A nanobody against bacterial mannose-6-phosphate isomerase

The target was a bacterial mannose-6-phosphate isomerase, possibly a single domain of it. The site combined a largely hydrophobic set of strands with neighbouring loops and the N-terminal segment.

Target sequence: MISGRRGCSFFTPVNYSQQLAYMHHPVGKIIESHLHEPVPREVIYTQEVLLVKRGKLRVDFYDDSQRFLESRILSGGDVILLASGGHGFEVLEEVEMIEVKQGPYAGDQDKTRFNGVSTEDGN

Starting nanobody: QVQLVESGGGSVQAGGSLRLSCAASGSTSNILVMGWFRQAPGKEREGVAALITAIGTTYYADSVKGRFTVSLDNAKNTVYLQMNSLKPEDTALYYCAASGILIISKEHQQPYLYWGQGTQVTVSA

Folding the sequences together gives this model.
Amino acid sequence: MISGRRGCSFFTPVNYSQQLAYMHHPVGKIIESHLHEPVPREVIYTQEVLLVKRGKLRVDFYDDSQRFLESRILSGGDVILLASGGHGFEVLEEVEMIEVKQGPYAGDQDKTRFNGVSTEDGN
Amino acid sequence: QVQLVESGGGSVQAGGSLRLSCAASGSTSNILVMGWFRQAPGKEREGVAALITAIGTTYYADSVKGRFTVSLDNAKNTVYLQMNSLKPEDTALYYCAASGILIISKEHQQPYLYWGQGTQVTVSA
Repeated sequence: MISGRRGCSFFTPVNYSQQLAYMHHPVGKIIESHLHEPVPREVIYTQEVLLVKRGKLRVDFYDDSQRFLESRILSGGDVILLASGGHGFEVLEEVEMIEVKQGPYAGDQDKTRFNGVSTEDGN
Repeated sequence: QVQLVESGGGSVQAGGSLRLSCAASGSTSNILVMGWFRQAPGKEREGVAALITAIGTTYYADSVKGRFTVSLDNAKNTVYLQMNSLKPEDTALYYCAASGILIISKEHQQPYLYWGQGTQVTVSA
């Protein structure tokens, strides 16, 4: 459990192309105005964050040999960062969620599909 | 692939100390969380301590808080569990675990993708 920590907490190493942080600031905190300049970066891995707004989403986790490990059911307010391993999803209750994923968009070239525990893990 | 190898288990009298080590090898840059679990005979596996590698934040089960300390040596890709003031109830098989998955939730414990084989800790009265 990491929620509730004051200030800014980065969960990701500084060299990840996808960064994730938790922020908890009091009233009156000012974050100085700024612009981001273009910076060339090398991106190798596709990493993604899902924010579940409502519903129930079962996430199935697999090791690097595509062997099933365990599952979790995510619901409203849950956030997940997927940086390694394999995964699959099944919607158990109508889901609204936001996905933040490493770009540029690569179509299906950045994944290997396999048969998992879900009937929706097509080949 | 990440491989985890625990060491440092053994027998000790109540009140004593042990330091467990867990060496990680393989694709260790994909590890966001490392943790320690234990399982006593006839009981379910339980979380003992965890560490978020990027920020060094640690979490402890209430039963070990103040007695156990988890730490990370990034240069060696090794997480440690320093166990002080050991009690007979700490007797268990201790597992190291790691994940490249992080769930931010009020309700869910972290899923762990990689597990070691375990190291036995026995605390005699």

All structures and outcomes here were predicted computationally, and none was tested at the bench. Numbering runs sequentially along each chain rather than following an antibody scheme.

Initially, CDR3 lay along the target like an extra strand, with G100, L102 and I104 pairing their backbones with the target stretch from V79 to S84. CDR1 and CDR2 met the N-terminal segment. Each design was made from the current lead, at first the starting nanobody, and only improvements were carried forward.

Variant L32M+Y59F+I101R was predicted to be a compromised binder. It could not be placed reliably on the target. Binder L32 had touched target T12, Y16 and L81, Y59 had hydrogen-bonded to target M1, and I101 had nestled among target F61, I80 and L82. A charge in that greasy patch was a plausible problem, though the mutations were not separated.

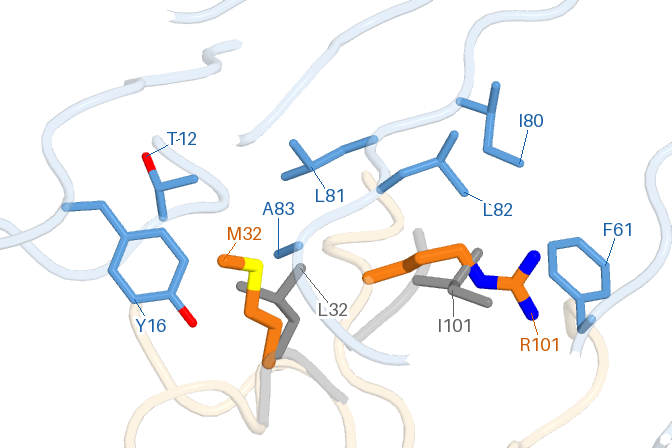
L32M and I101R laid onto the earlier pose near target Y16, F61, I80 and L82, with old side chains gray, new ones orange and target residues blue. In every panel, a dashed line is a polar contact in that particular model; only those that persist from model to model count as bonds in the text.

Introducing Y59G+L102W lowered the predicted affinity, and no dependable binding geometry emerged. Glycine removed the CDR2 ring that had covered target M1 and I2, while tryptophan added bulk where CDR3 met target F11. Either could have been responsible.

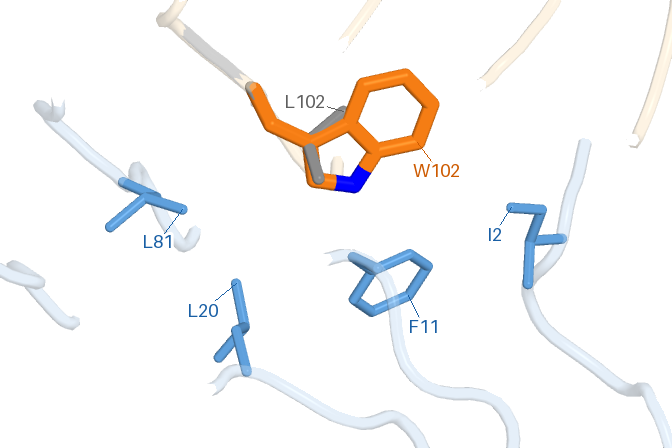
L102W beside target I2, F11, L20 and L81.

The L32F+Y112R variant was modelled as weaker than the current lead. Its placement was uncertain, leaving the cause open. Phenylalanine may have crowded the CDR1 seat at target T12, Y16 and L81, or arginine may have unsettled CDR3 where the Y112 backbone had bonded to target E70.

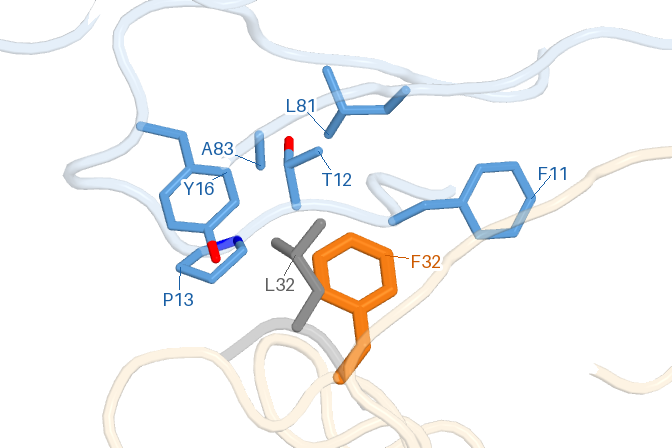
L32F among target T12, Y16 and L81.

For Q109K+L113I, the computed binding verdict was favorable, and this became the current lead. In CDR3, K109 lost the backbone hydrogen bond to target R72, but I113 reached target D63 and G85 as well as L69. Contact with target S84 passed from binder N30 to Y114. Broader packing at this end of the loop may have outweighed the lost bond.

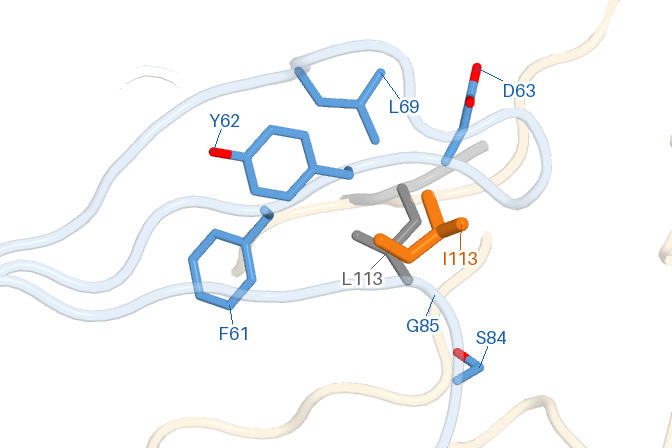
L113I with target D63, L69 and G85.

All told, L32I+Y59F was expected to bind much like the current lead. Binder I32 kept target Y16 and L81 but let go of T12. F59 lost the hydrogen bond to the target M1 backbone while resting against M1 and I2, suggesting that the hydroxyl was dispensable.

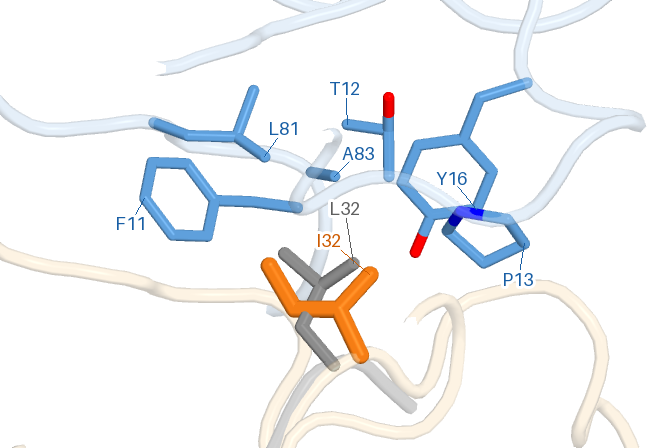
L32I near target T12, Y16 and L81.

Variant I103T+Y114K came out as a severely compromised binder in the prediction, with no trustworthy pose. In CDR3, I103 had lain against target R72, L74 and I80, and Y114 against target D64 and S84. A smaller polar residue and a flexible charged one probably replaced that packing poorly.

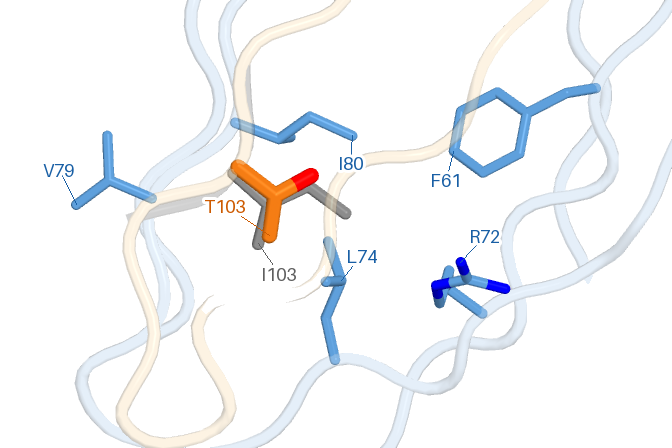
I103T facing target R72, L74 and I80.

Introducing I104L left the predicted affinity about the same. This CDR3 residue kept its backbone pairing with target V79 and its contact with F11, and now also leaned on V79. Either aliphatic shape apparently served.

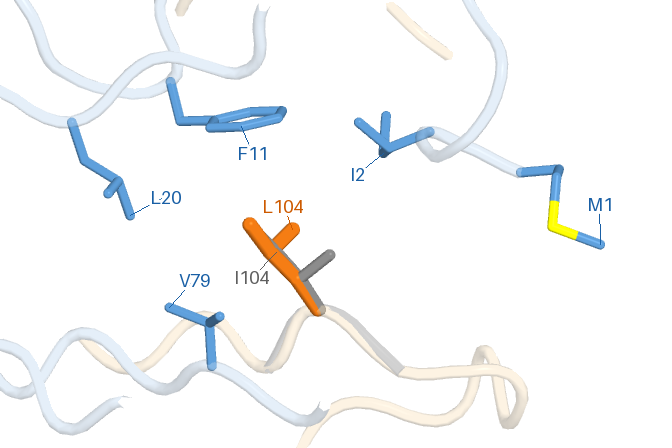
I104L beside target F11 and V79.

The T57Y+L102V variant was modelled as neither stronger nor weaker. In CDR2, Y57 traded a hydrogen bond with target R5 for one to the M1 backbone, still lying against R5, while binder Y59 lost its own bond to M1. V102 preserved the contact with target F11 and the pairing with L81, so the core seemed undisturbed.

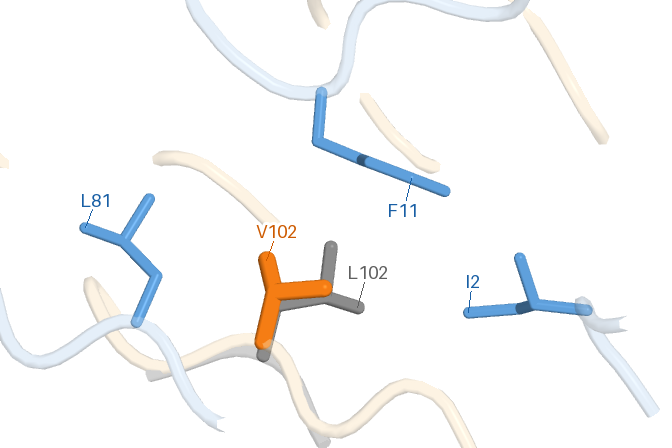
L102V with target I2, F11 and L81.

For Y114F, the computed binding verdict was unfavorable. The binder's tyrosine had sat against target D64 and S84, whereas phenylalanine only grazed them. Since only the hydroxyl was removed, it probably helped seat the ring at this polar edge.

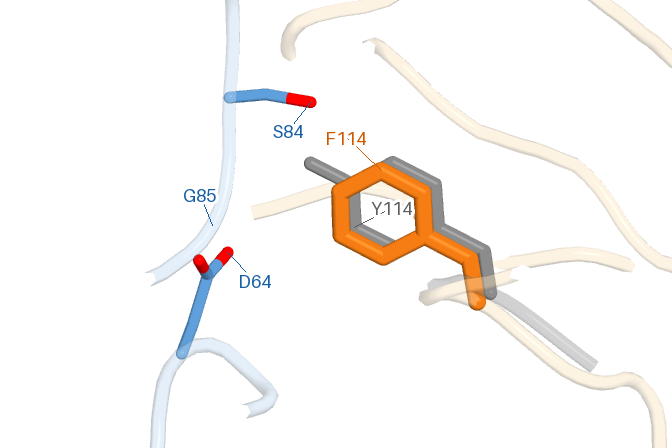
Y114F near target D64, S84 and G85.

Overall, S105N+H108I was predicted to bind no differently. In CDR3, S105 had only brushed target M1 and D78, and asparagine found a hydrogen bond to the target S3 backbone. Position 108 made no lasting contact before or after. Binder Q1, Y59 and Y112 lost hydrogen bonds, perhaps cancelling the gain.

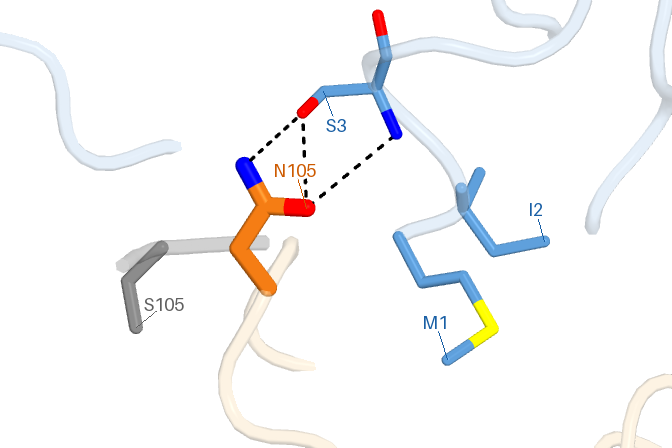
S105N near target M1, I2 and S3, with the old binder laid onto the new pose.

Variant L32I+P111V behaved as an improved binder in the model and became the current lead. V111 kept the proline's contacts with target F61 and E70 and added R72, which binder I103 released. I32 again gave up target T12, and binder S29 lost its bond to target Y16. Valine may have suited the aliphatic stem of R72, but neither mutation was tried alone.

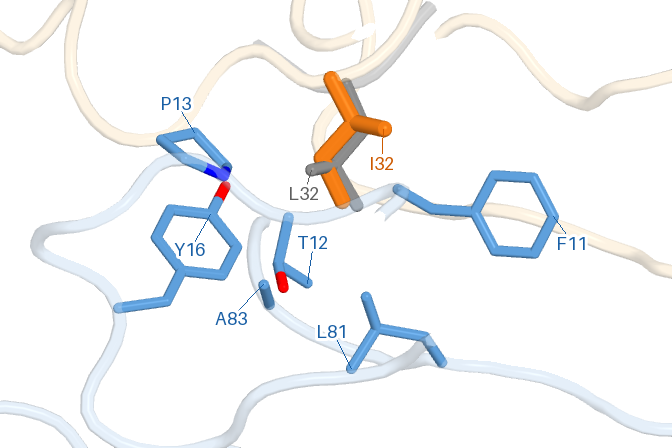
L32I among target F11, T12, Y16 and L81.

Introducing N30I raised the predicted affinity, and the mutation was kept. This CDR1 position retained its backbone hydrogen bond to target Y16, while the new side chain settled against target Y45, A83 and S84. The likely benefit was nonpolar coverage of a surface that asparagine had left unused, although binder I113 slipped away from target L69 and S84.

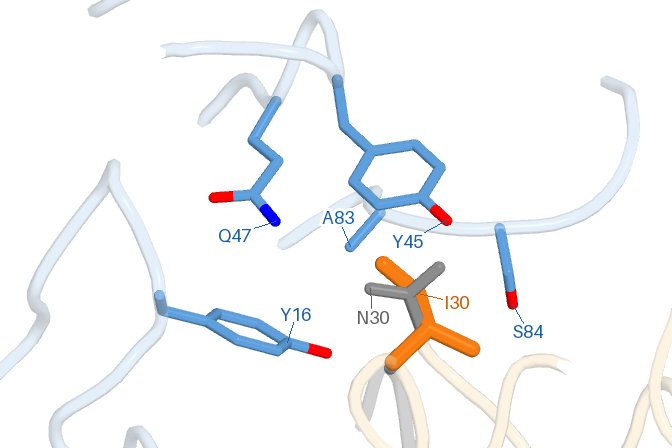
N30I with target Y16, Y45, A83 and S84.

The L102F+S105T variant was computed to bind about as well as the current lead. F102 maintained the contact with target F11 and the pairing with L81, so a ring could fit here. T105 touched target D78 without serine's hydrogen bond, and binder H108 disengaged from target R72 and I73.

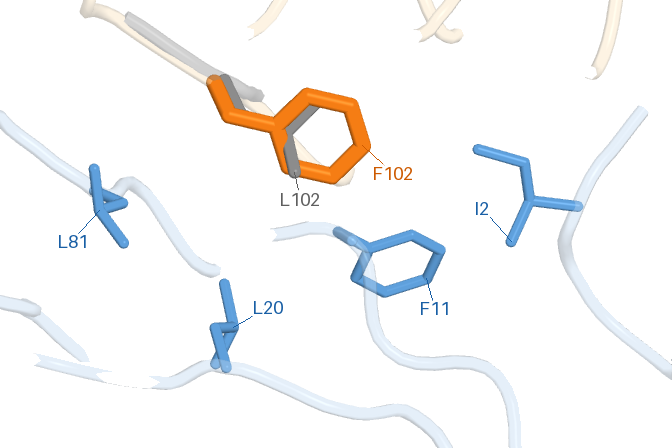
L102F beside target I2, F11 and L81.

For I32L+Y59A+L102Y, the predicted binding verdict was favorable, and all three entered the current lead. Y102 reached target I2 while holding F11 and L81. The restored L32 touched the same target residues as isoleucine had, and A59 still met target M1. Binder S29 gained a hydrogen bond to target N15, I52 gained contact with target F11, and I113 recovered target L69. Shrinking one side chain while enlarging another may have improved the fit around the target's N-terminus.

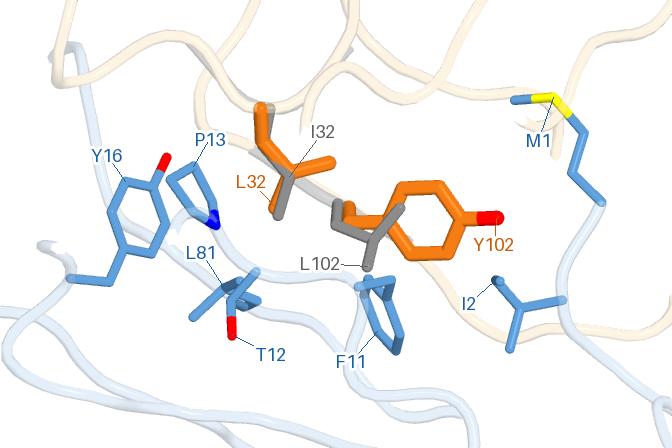
I32L and L102Y with target I2, F11, Y16 and L81.

All told, I113F was expected to bind far more weakly. The ring kept target L69 but exchanged D63 for F61. CDR1 shifted too, losing the S29 bond to target N15 and the L32 contacts with target F11 and P13. The extra bulk may have tilted the whole binder.

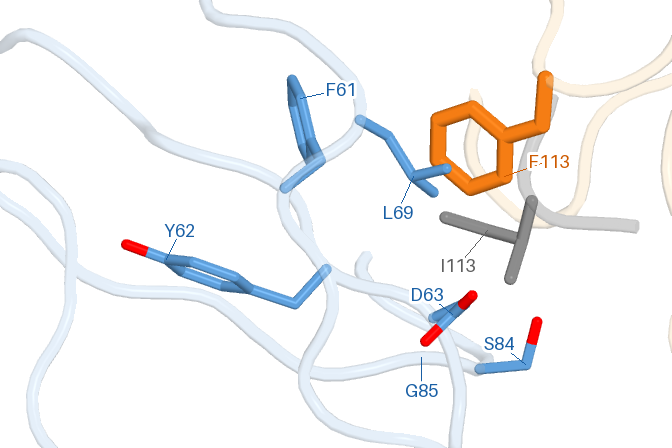
I113F near target F61, D63 and L69.

Variant T57G+I104L+Q110F was modelled as a much poorer binder. Glycine abolished the CDR2 threonine's contact with target M1 and its hydrogen bond to R5, while L104 and F110 kept their backbone bonds to target V79 and R72. CDR1 also lost its hold on target T12, P13 and N15. Losing the threonine was a plausible cause, but the other mutations could not be excluded.

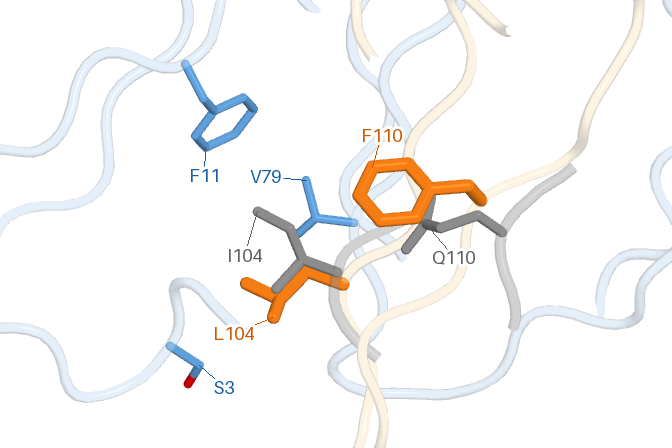
I104L and Q110F, with target S3, F11 and V79.

Introducing G100N sharply lowered the predicted affinity. The asparagine kept the CDR3 pairing with target A83, pressed against it and hydrogen-bonded to S84, so the local contacts did not explain the drop. Binder L32 lost target T12 and P13, and Y114 lost target S84, hinting that a side chain here displaced its neighbours.

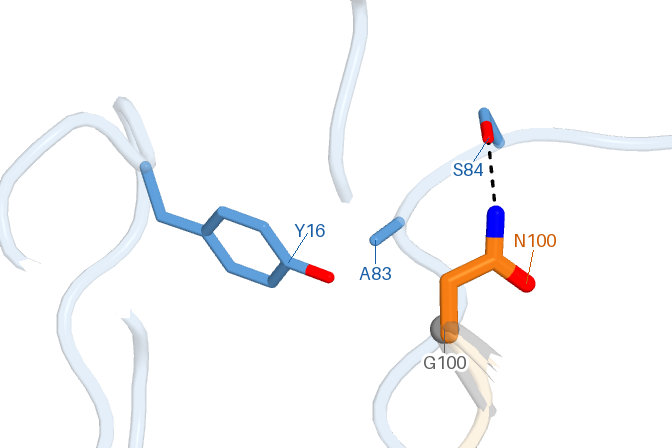
G100N beside target Y16, A83 and S84.

The best design carried N30I+Y59A+L102Y+Q109K+P111V+L113I, with position 32 back at leucine. It was predicted to bind far better than the starting nanobody, with moderate confidence in the modelled interface.

Final sequence: QVQLVESGGGSVQAGGSLRLSCAASGSTSIILVMGWFRQAPGKEREGVAALITAIGTTAYADSVKGRFTVSLDNAKNTVYLQMNSLKPEDTALYYCAASGIYIISKEHKQVYIYWGQGTQVTVSA

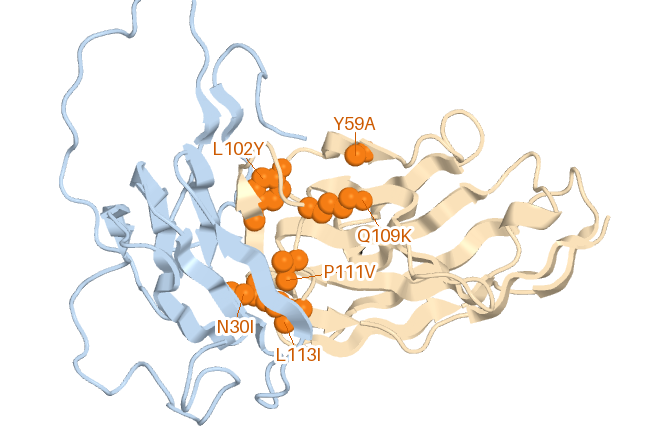
The final complex, with the target pale blue, the binder pale orange and side chains that differ from the start as orange spheres.

The predictions favored a binder whose CDR3 backbone paired with target V79, L81 and A83, with glycine at 100 and isoleucines at 101 and 103 over the hydrophobic patch around target I80. Binder position 102 accepted aliphatic or single-ring side chains against target F11, and 104 took isoleucine or leucine. Branched nonpolar residues suited binder positions 30, 32, 111 and 113, while tyrosine at 114 suited target D64 and S84. In CDR2, position 59 could be as small as alanine, and 57 did best with a side chain that reached target R5.

The clearest things to avoid in the binder were asparagine at 100 and phenylalanine at 113 or 114. Arginine at 101 or 112, tryptophan at 102, phenylalanine at 32 or 110, threonine at 103, lysine at 114 and glycine at 57 or 59 appeared only in disfavored combinations, so the predictions argued less firmly against each.